# Reading the interface of a minibinder against RPC9

The binder covers a mostly helical surface of DNA-directed RNA polymerase III subunit RPC9 from Digenea, where leucines and a tyrosine lie among polar and positively charged side chains. It is a 64-residue minibinder that meets this surface with its strands, a helix and their connecting loops.

Target sequence: MELIDPQNPRLLTNLEVLKLIKDKLESKKKVRRQQTLLYTSAKYLNTKSPCSKQTESGVQGFANDVKVFDLTKSEILMLINHCPSSQVELSVIISDLDSRLSNSQADQLLQLVQKHFPDGVTASQMINSTGTLEASEDVT

Starting binder sequence: GSSDYYIELKIVITLSPNASPEEVKRYFEDKLEEDPDDDEDEAYAIDVYRENGMKFAEIVLYRN

This is the structural model for those sequences.
């Protein structure tokens, strides 16, 4: 995951991307498609990703706590961005999950996700169920 | 040059595993196509791809 930055080309969490988009939108008006892309991306991230329910301190705390699991940087990024709540979801994110983590370790990892991103996990579950965080527009 | 494009803005977003590539592309296309006439020197590309078992959307805005 990447935002164009010639001085610092690194992977960013969806939360970091969202913050950069908001900063660009607030600091200066650009016309036409640049503004449209920034606004559309922010709306997508706010409604289709759990990142809007995360905090920078939560991300930092999670990143510190998962060091014991010897995960790749990409795997950690995807855990943050997806906020999984089941081992099935973990198996999509972590390569060779069954050979790398015991069931107990996988459960501990899911508990760390819940600990640092409780609202993110709730949001992820809602997105998995309804496709969006724009709830309450559903009829009863 | 008029035939040379440079990247004006590039955004990469991690998608839900359930995200439909076509629905994601349309989400962004619908908004980008609403922009008016002064986009004649602008182009965009949207690619939805998989990496490490996850889906990504890459949206690039070019200017000539």
């Amino acid at each position: 995951m990447e935002l164009i930055d010639p001085q610092n080309p690194r992977l960013l969490t969806n939360l970091e991307v969202l913050k950069l988009i908001k900063d660009k939108l607030e600091s200066k008006k650009k016309v036409r498609r640049q503004q449209t892309l920034l606004y559309t991306s922010a709306k997508y991230l706010n409604t289709k990703s759990p990142c809007s329910k995360q905090t920078e301190s939560g991300v930092q705390g999670f990143a510190n706590d998962v060091k014991v699991f010897d995960l790749t940087k990409s795997e950690i990024l995807m855990l943050i961005n997806h906020c999984p709540s089941s081992q099935v979801e973990l198996s999509v994110i972590i390569s060779d999950l069954d050979s790398r983590l015991s069931n107990s370790q996988a459960d501990q990892l899911l508990q760390l996700v819940q600990k640092h991103f409780p609202d993110g996990v709730t949001a992820s579950q809602m997105i998995n169920s309804t496709g969006t965080l724009e709830a309450s527009e559903d009829v009863t | 040059g008029s035939s040379d494009y440079y990247i004006e803005l590039k955004i990469v977003i991690t998608l839900s595993p359930n995200a439909s590539p076509e629905e994601v592309k349309r989400y962004f296309e619908d908004k980008l196509e609403e922009d008016p006439d002064d986009d004649e020197d602008e182009a965009y590309a949207i690619d939805v791809y998989r990496e490490n078992g996850m889906k990504f959307a890459e949206i690039v805005l070019y200017r000539n």

Every structure and every change in binding described here is computed, with no measurement to confirm it. Replacements are always in the binder. Each mutant is built from and compared with the current lead, which at first is the starting design.

## 1. D39Q+E42D

What follows from neutralizing one acidic side chain and shortening another?

The pair is predicted to be neutral and is not kept. Binder loop position 39 has no stable target contact as either residue. On the second strand, D42 rests against target R33 as E42 did, keeping a negative charge beside the arginine.

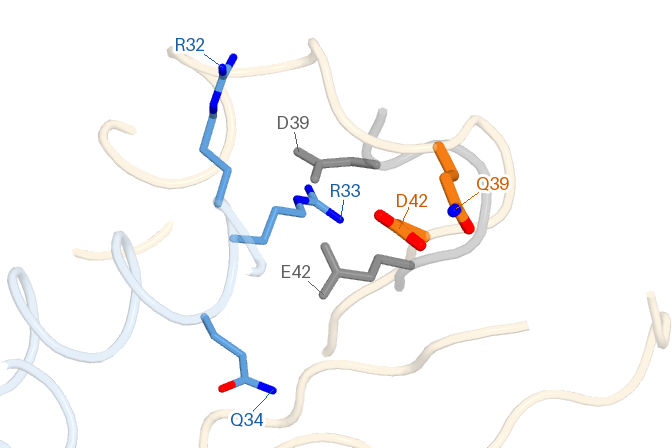
D39Q+E42D with target R32, R33 and Q34, showing old side chains in gray, new ones in orange and target residues in blue. Each close-up shows one of several predicted models, with close polar atoms joined by dashes; the text goes by what most predictions agree on, which may be fewer bonds.

## 2. K10Q+V12I

How does the first strand respond to losing a charge and gaining a methyl group?

Predicted affinity holds about level, so the current lead stays. Binder K10 only grazes the target, and Q10 makes no lasting contact. I12 gives up the valine's packing on target M1 and E2 and its backbone hydrogen bond to E2, suggesting that this grip on the target's N-terminus is dispensable.

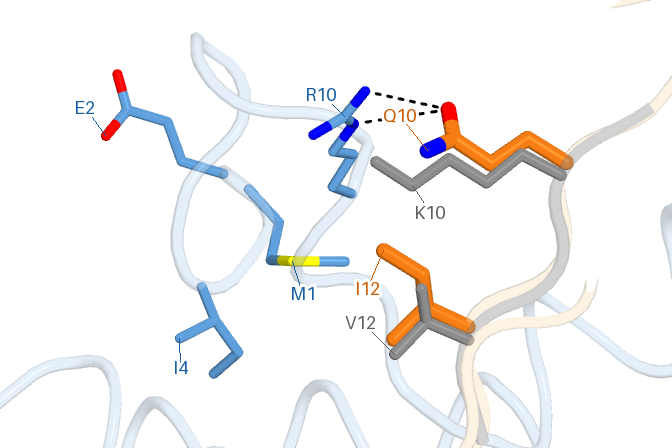
K10Q+V12I with target M1, E2, I4 and R10.

## 3. A19I+F28Y

What happens when a loop alanine grows and a helix phenylalanine gains a hydroxyl?

Predicted affinity falls sharply. Binder F28 lies against target L37, T40, S41 and Y44; Y28 hydrogen-bonds to S41 but leaves L37 and Y44. Binder I19 now packs against target Y44. The hydroxyl may suit this partly nonpolar patch poorly, though either replacement could be responsible.

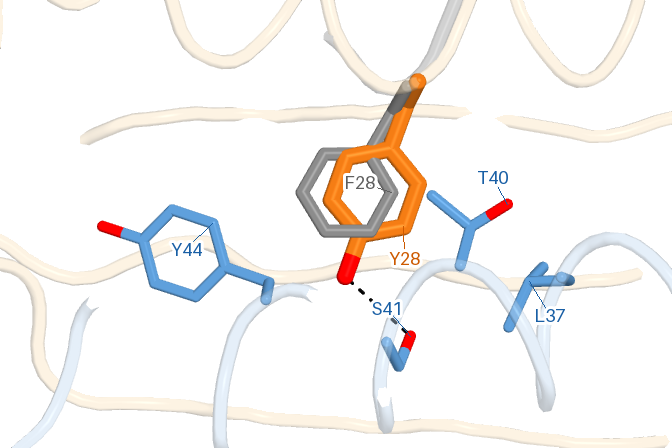
F28Y with target L37, T40, S41 and Y44.

## 4. P17H+A19W

How do two aromatic side chains fare in the loop after the first strand?

They are predicted to be strongly deleterious. Binder H17 trades the proline's contact with target H82 for a hydrogen bond to target N128, while W19 reaches target Y44 and K48. Binder I11 loses target I21, so the bulkier loop may disturb packing farther away.

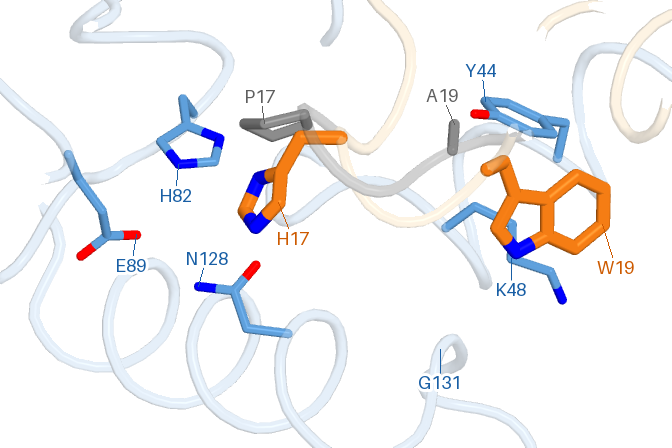
P17H+A19W with target Y44, K48, H82 and N128.

## 5. F28Q+E42Y

What comes of removing a ring from the helix and adding one to the second strand?

Predicted affinity falls steeply. Neither new residue holds a target contact, the binder shifts, and its L9 and I11 both leave target L37. Losing the nonpolar F28 ring is a plausible cause, although position 42 also loses target R33.

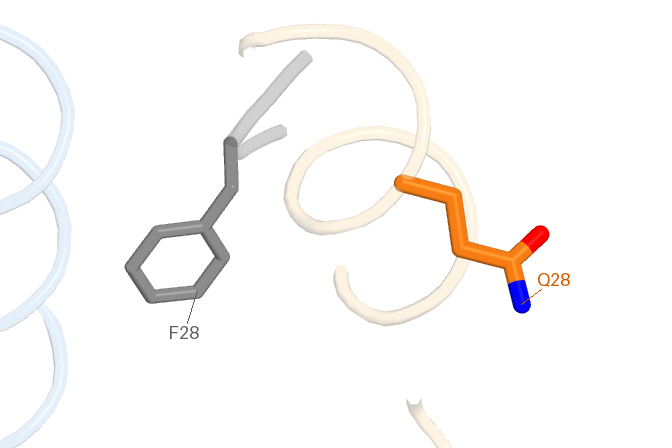
F28Q, with the old binder laid onto the new pose and no target residue near enough to draw.

## 6. I7L+I13Q

Does it matter if two first-strand isoleucines become leucine and glutamine?

This mutant is predicted to be highly deleterious. Binder position 7 hardly meets the target in either form. Q13 still touches target Y44 and L45, so the contacts alone do not explain the loss. Burying a polar amide against these hydrophobic side chains may be costly.

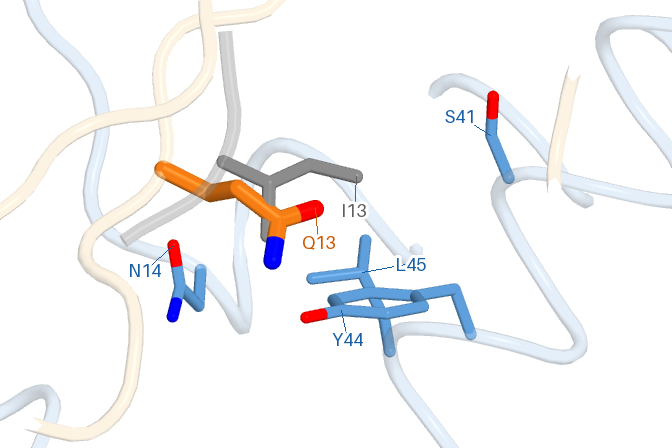
I13Q with target N14, S41, Y44 and L45.

## 7. D35A+Y44F

What is the effect of removing a loop carboxylate and a strand hydroxyl?

Predicted affinity falls. Binder A35 still touches target T36 but lacks the aspartate's hydrogen bond to it and its contact with target R32. Binder F44 stays against target R33. Either lost polar group could matter, and this pair cannot separate them.

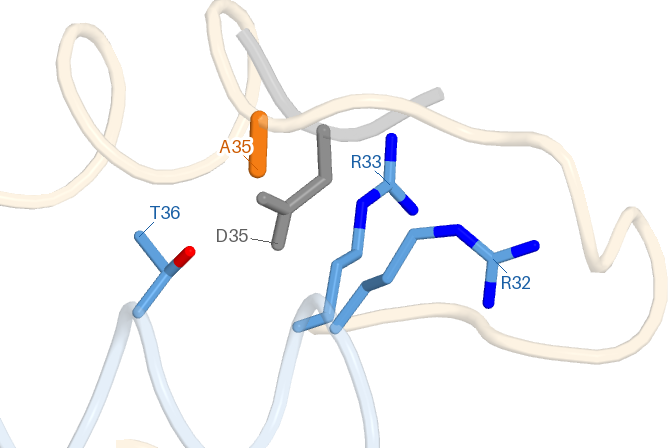
D35A with target R32, R33 and T36.

## 8. A19M+V24I

How does extra hydrophobic bulk near target Y44 affect the design?

A large fall in predicted affinity follows. Binder M19 reaches target K48, whereas alanine only brushed target Y44, and I24 keeps the valine's contact with that tyrosine. The contacts offer no clear explanation, though crowding is possible.

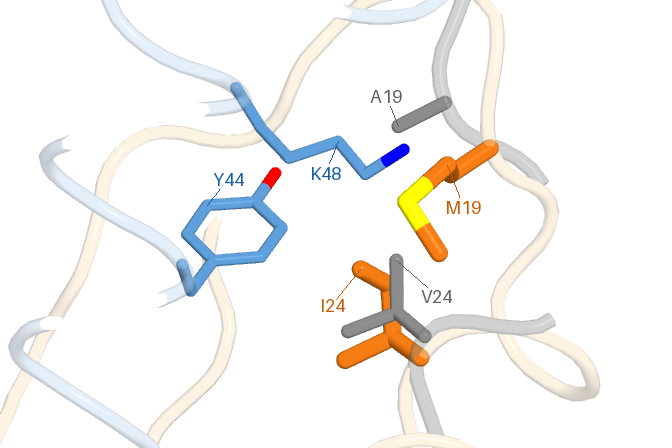
A19M+V24I with target Y44 and K48.

## 9. E8H+Y44L

What if a strand glutamate becomes histidine and the binder's own Y44 becomes leucine?

The combination is predicted to be deleterious. H8 loses only a glancing contact with target Q34, while L44 no longer rests on target R33. An aromatic ring offers arginine a flat face that leucine lacks, which may contribute.

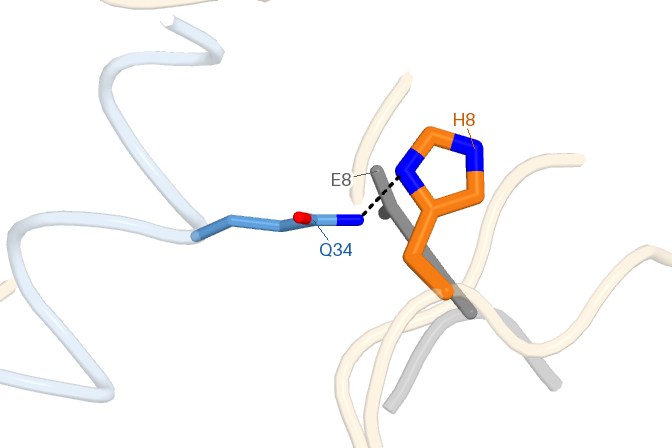
E8H with target Q34.

## 10. F28N+L32W

What happens when the helix loses a ring at one position and gains one a turn later?

Predicted affinity falls greatly, and the binder cannot be placed reliably. In the current lead, F28 and L32 together cover target T36, L37, T40, S41 and Y44. Asparagine may be too small and polar for that role, or tryptophan too large.

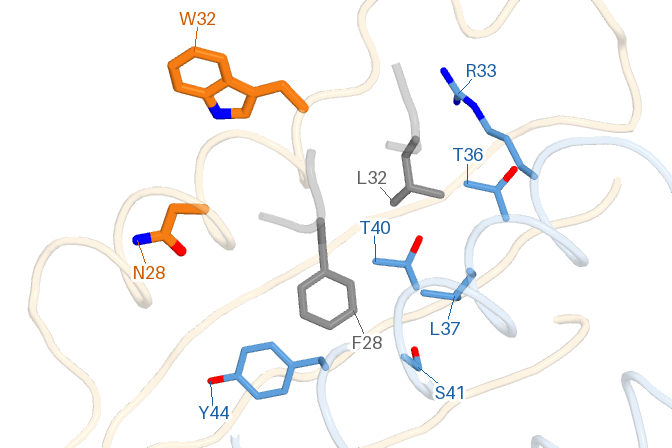
F28N+L32W laid onto the earlier pose, with target R33, T36, L37, T40, S41 and Y44.

## 11. S16F+A19Q

How does the loop respond when two small residues become phenylalanine and glutamine?

The change is predicted to be severely deleterious. Binder F16 spreads over target P50, H82, S124, I127 and N128, and Q19 hydrogen-bonds to target Y44 and the K48 backbone. However, binder T14 loses its backbone hydrogen bond to target N14, and P17 leaves target H82. The new contacts may displace more valuable ones.

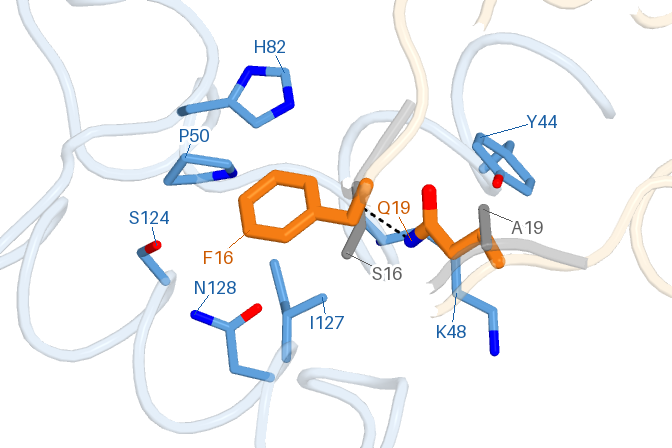
S16F+A19Q with target Y44, K48, P50, H82, I127 and N128.

## 12. K31D+Y44M

What results from reversing a helix charge and putting methionine on the second strand?

Predicted affinity falls. Binder D31 adds a hydrogen bond to target T40 and a salt bridge to target K43, but M44 loses target R33. Phenylalanine, leucine and methionine at binder position 44 all accompany losses, hinting that tyrosine's ring and hydroxyl both help, though none is tested alone.

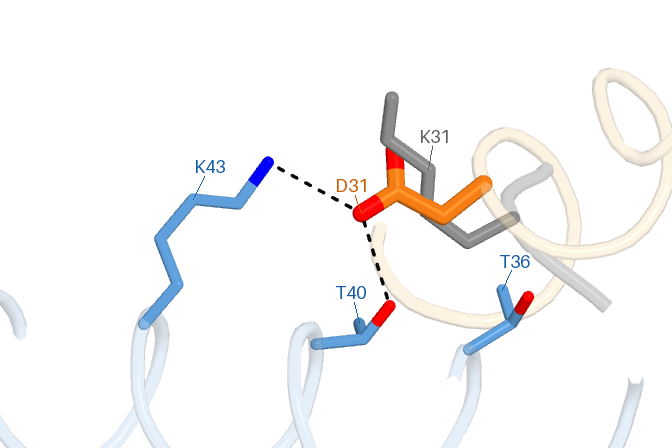
K31D with target T36, T40 and K43.

## 13. I13H+N52M

How does histidine on the first strand fare alongside a loop methionine?

Predicted affinity falls heavily, and no dependable binding arrangement emerges. Binder N52 only skims target S74, M78 and V92, whereas I13 sits against target Y44 and L45. As with I13Q, polarity at this hydrophobic site is the likelier cause.

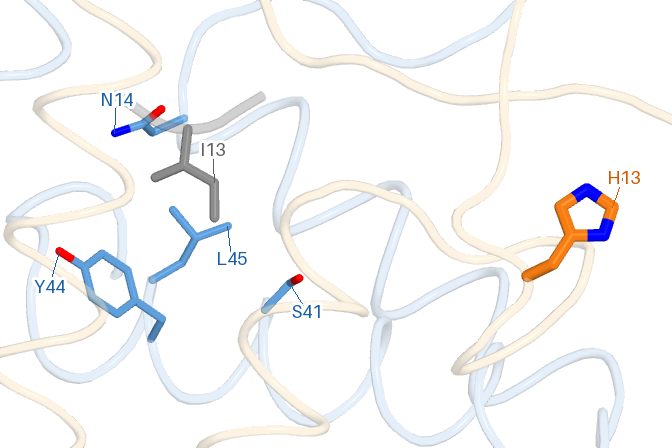
I13H laid onto the earlier pose, with target N14, S41, Y44 and L45.

## 14. K10E+D35G

What do a strand charge reversal and a loop glycine do together?

They are predicted to be neutral, and the current lead is unchanged. Neither E10 nor G35 keeps a stable target contact, but binder D37 forms a salt bridge with target R32, perhaps compensating for D35. This points tentatively to Y44F as the cause of the loss in mutant 7.

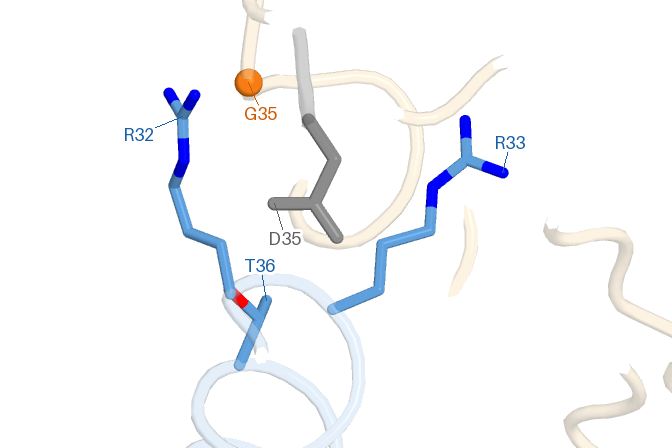
D35G with target R32, R33 and T36.

## 15. I11S+N52I

What if a strand isoleucine becomes serine while a loop asparagine becomes isoleucine?

The exchange is predicted to be strongly deleterious, leaving the binder's position uncertain. Binder I11 normally nestles against target I21, L37 and S41, a largely hydrophobic patch that serine probably cannot fill. Position 52 also changes in mutant 13, however, so it cannot be cleared.

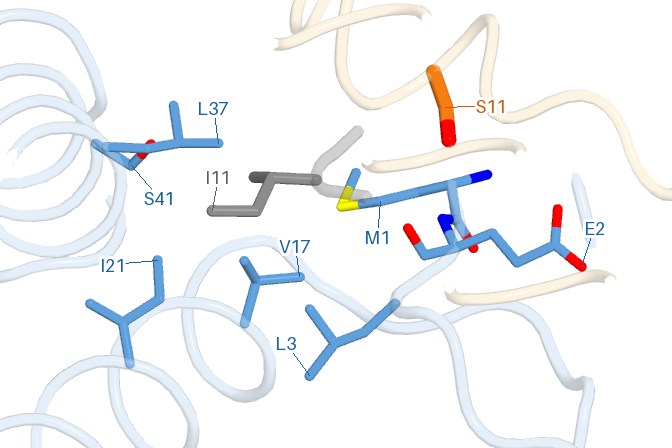
I11S laid onto the earlier pose, with target V17, I21, L37 and S41.

## 16. L15V+Y27W

What comes of a smaller loop side chain and a larger ring on the helix?

Predicted affinity rises, and this mutant becomes the current lead. Binder W27 keeps the tyrosine's contacts with target T40 and Y44 and extends to K43 and K48, whose long carbon chains can lie against an indole. V15 stays on target Y44 and adds a backbone hydrogen bond to target H82. Either replacement may supply the gain, which comes despite binder F28 losing target L37 and S41.

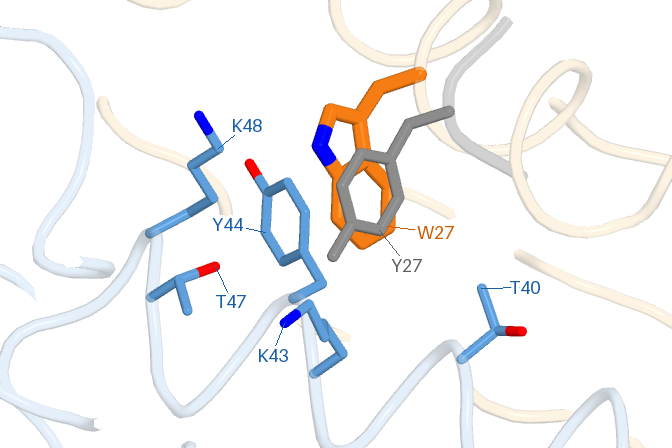
Y27W with target T40, K43, Y44, T47 and K48.

## 17. T14N+K31Q

How do amides fare in place of a strand threonine and a helix lysine?

The pair is predicted to be beneficial, and both are carried into the current lead. Binder N14 preserves hydrogen bonds to target N14 and N81 and adds one to H82. Q31 stays against target T40 and hydrogen-bonds to target K43, plausibly also relieving repulsion between lysines. Their separate contributions are unresolved.

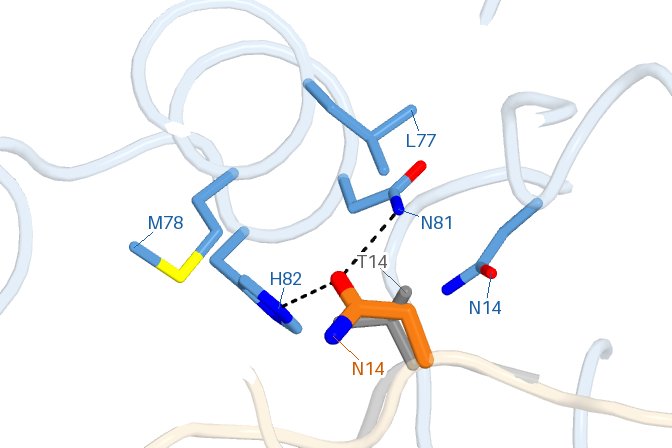
T14N with target N14, L77, M78, N81 and H82.

## 18. N14T+V15L

What happens if positions 14 and 15 revert while W27 and Q31 remain?

Predicted affinity falls, so the current lead stands. Binder T14 keeps the backbone hydrogen bond to target N14 but lacks those to target N81 and H82. L15 makes the same contacts as valine. The pair therefore matters in the prediction, with the contacts pointing to position 14.

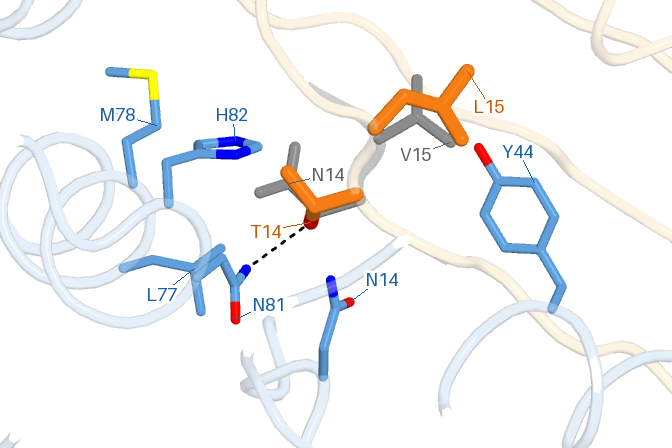
N14T+V15L with target N14, Y44, N81 and H82.

## The final design and what the target wants

The best design is mutant 17, which carries T14N+L15V+Y27W+K31Q. Its predicted affinity is far above that of the start, and its interface is modelled with confidence.

Final binder sequence: GSSDYYIELKIVINVSPNASPEEVKRWFEDQLEEDPDDDEDEAYAIDVYRENGMKFAEIVLYRN

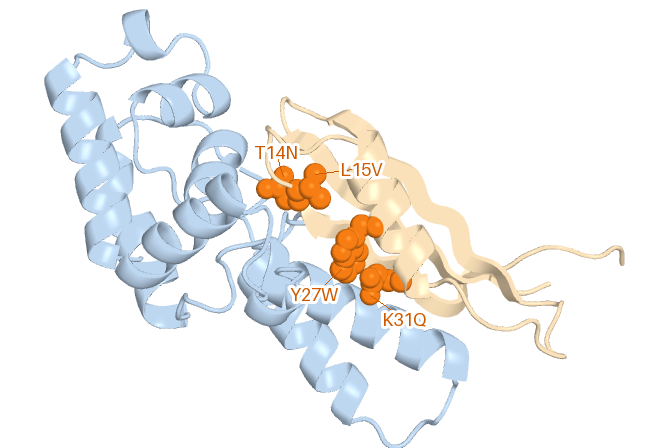
The final complex, with the target in pale blue, the binder in pale orange and side chains that differ from the start as orange spheres.

The predictions favor a hydrophobic strand face, with binder L9, I11 and I13 covering target I21, L37, L38, Y44 and L45. Beside it, they favor aromatic W27 and F28 over target T40 and Y44, with L32 against target T36 and L37.

Around this core, the favored binder residues are an amide at 14 for target N81 and H82, another at 31 for target K43, and tyrosine at 44 for target R33. Compact V15 and P17 hold the loop against target Y44 and H82. Binder positions 10, 12 and 39 appear tolerant of the replacements tried.

The predictions argue against polar side chains at binder positions 11, 13 and 28, replacing binder Y44, and enlarging A19 or its loop neighbors S16 and P17, even when that adds contacts. Because every mutant pairs two replacements, each of these single-position preferences remains an inference.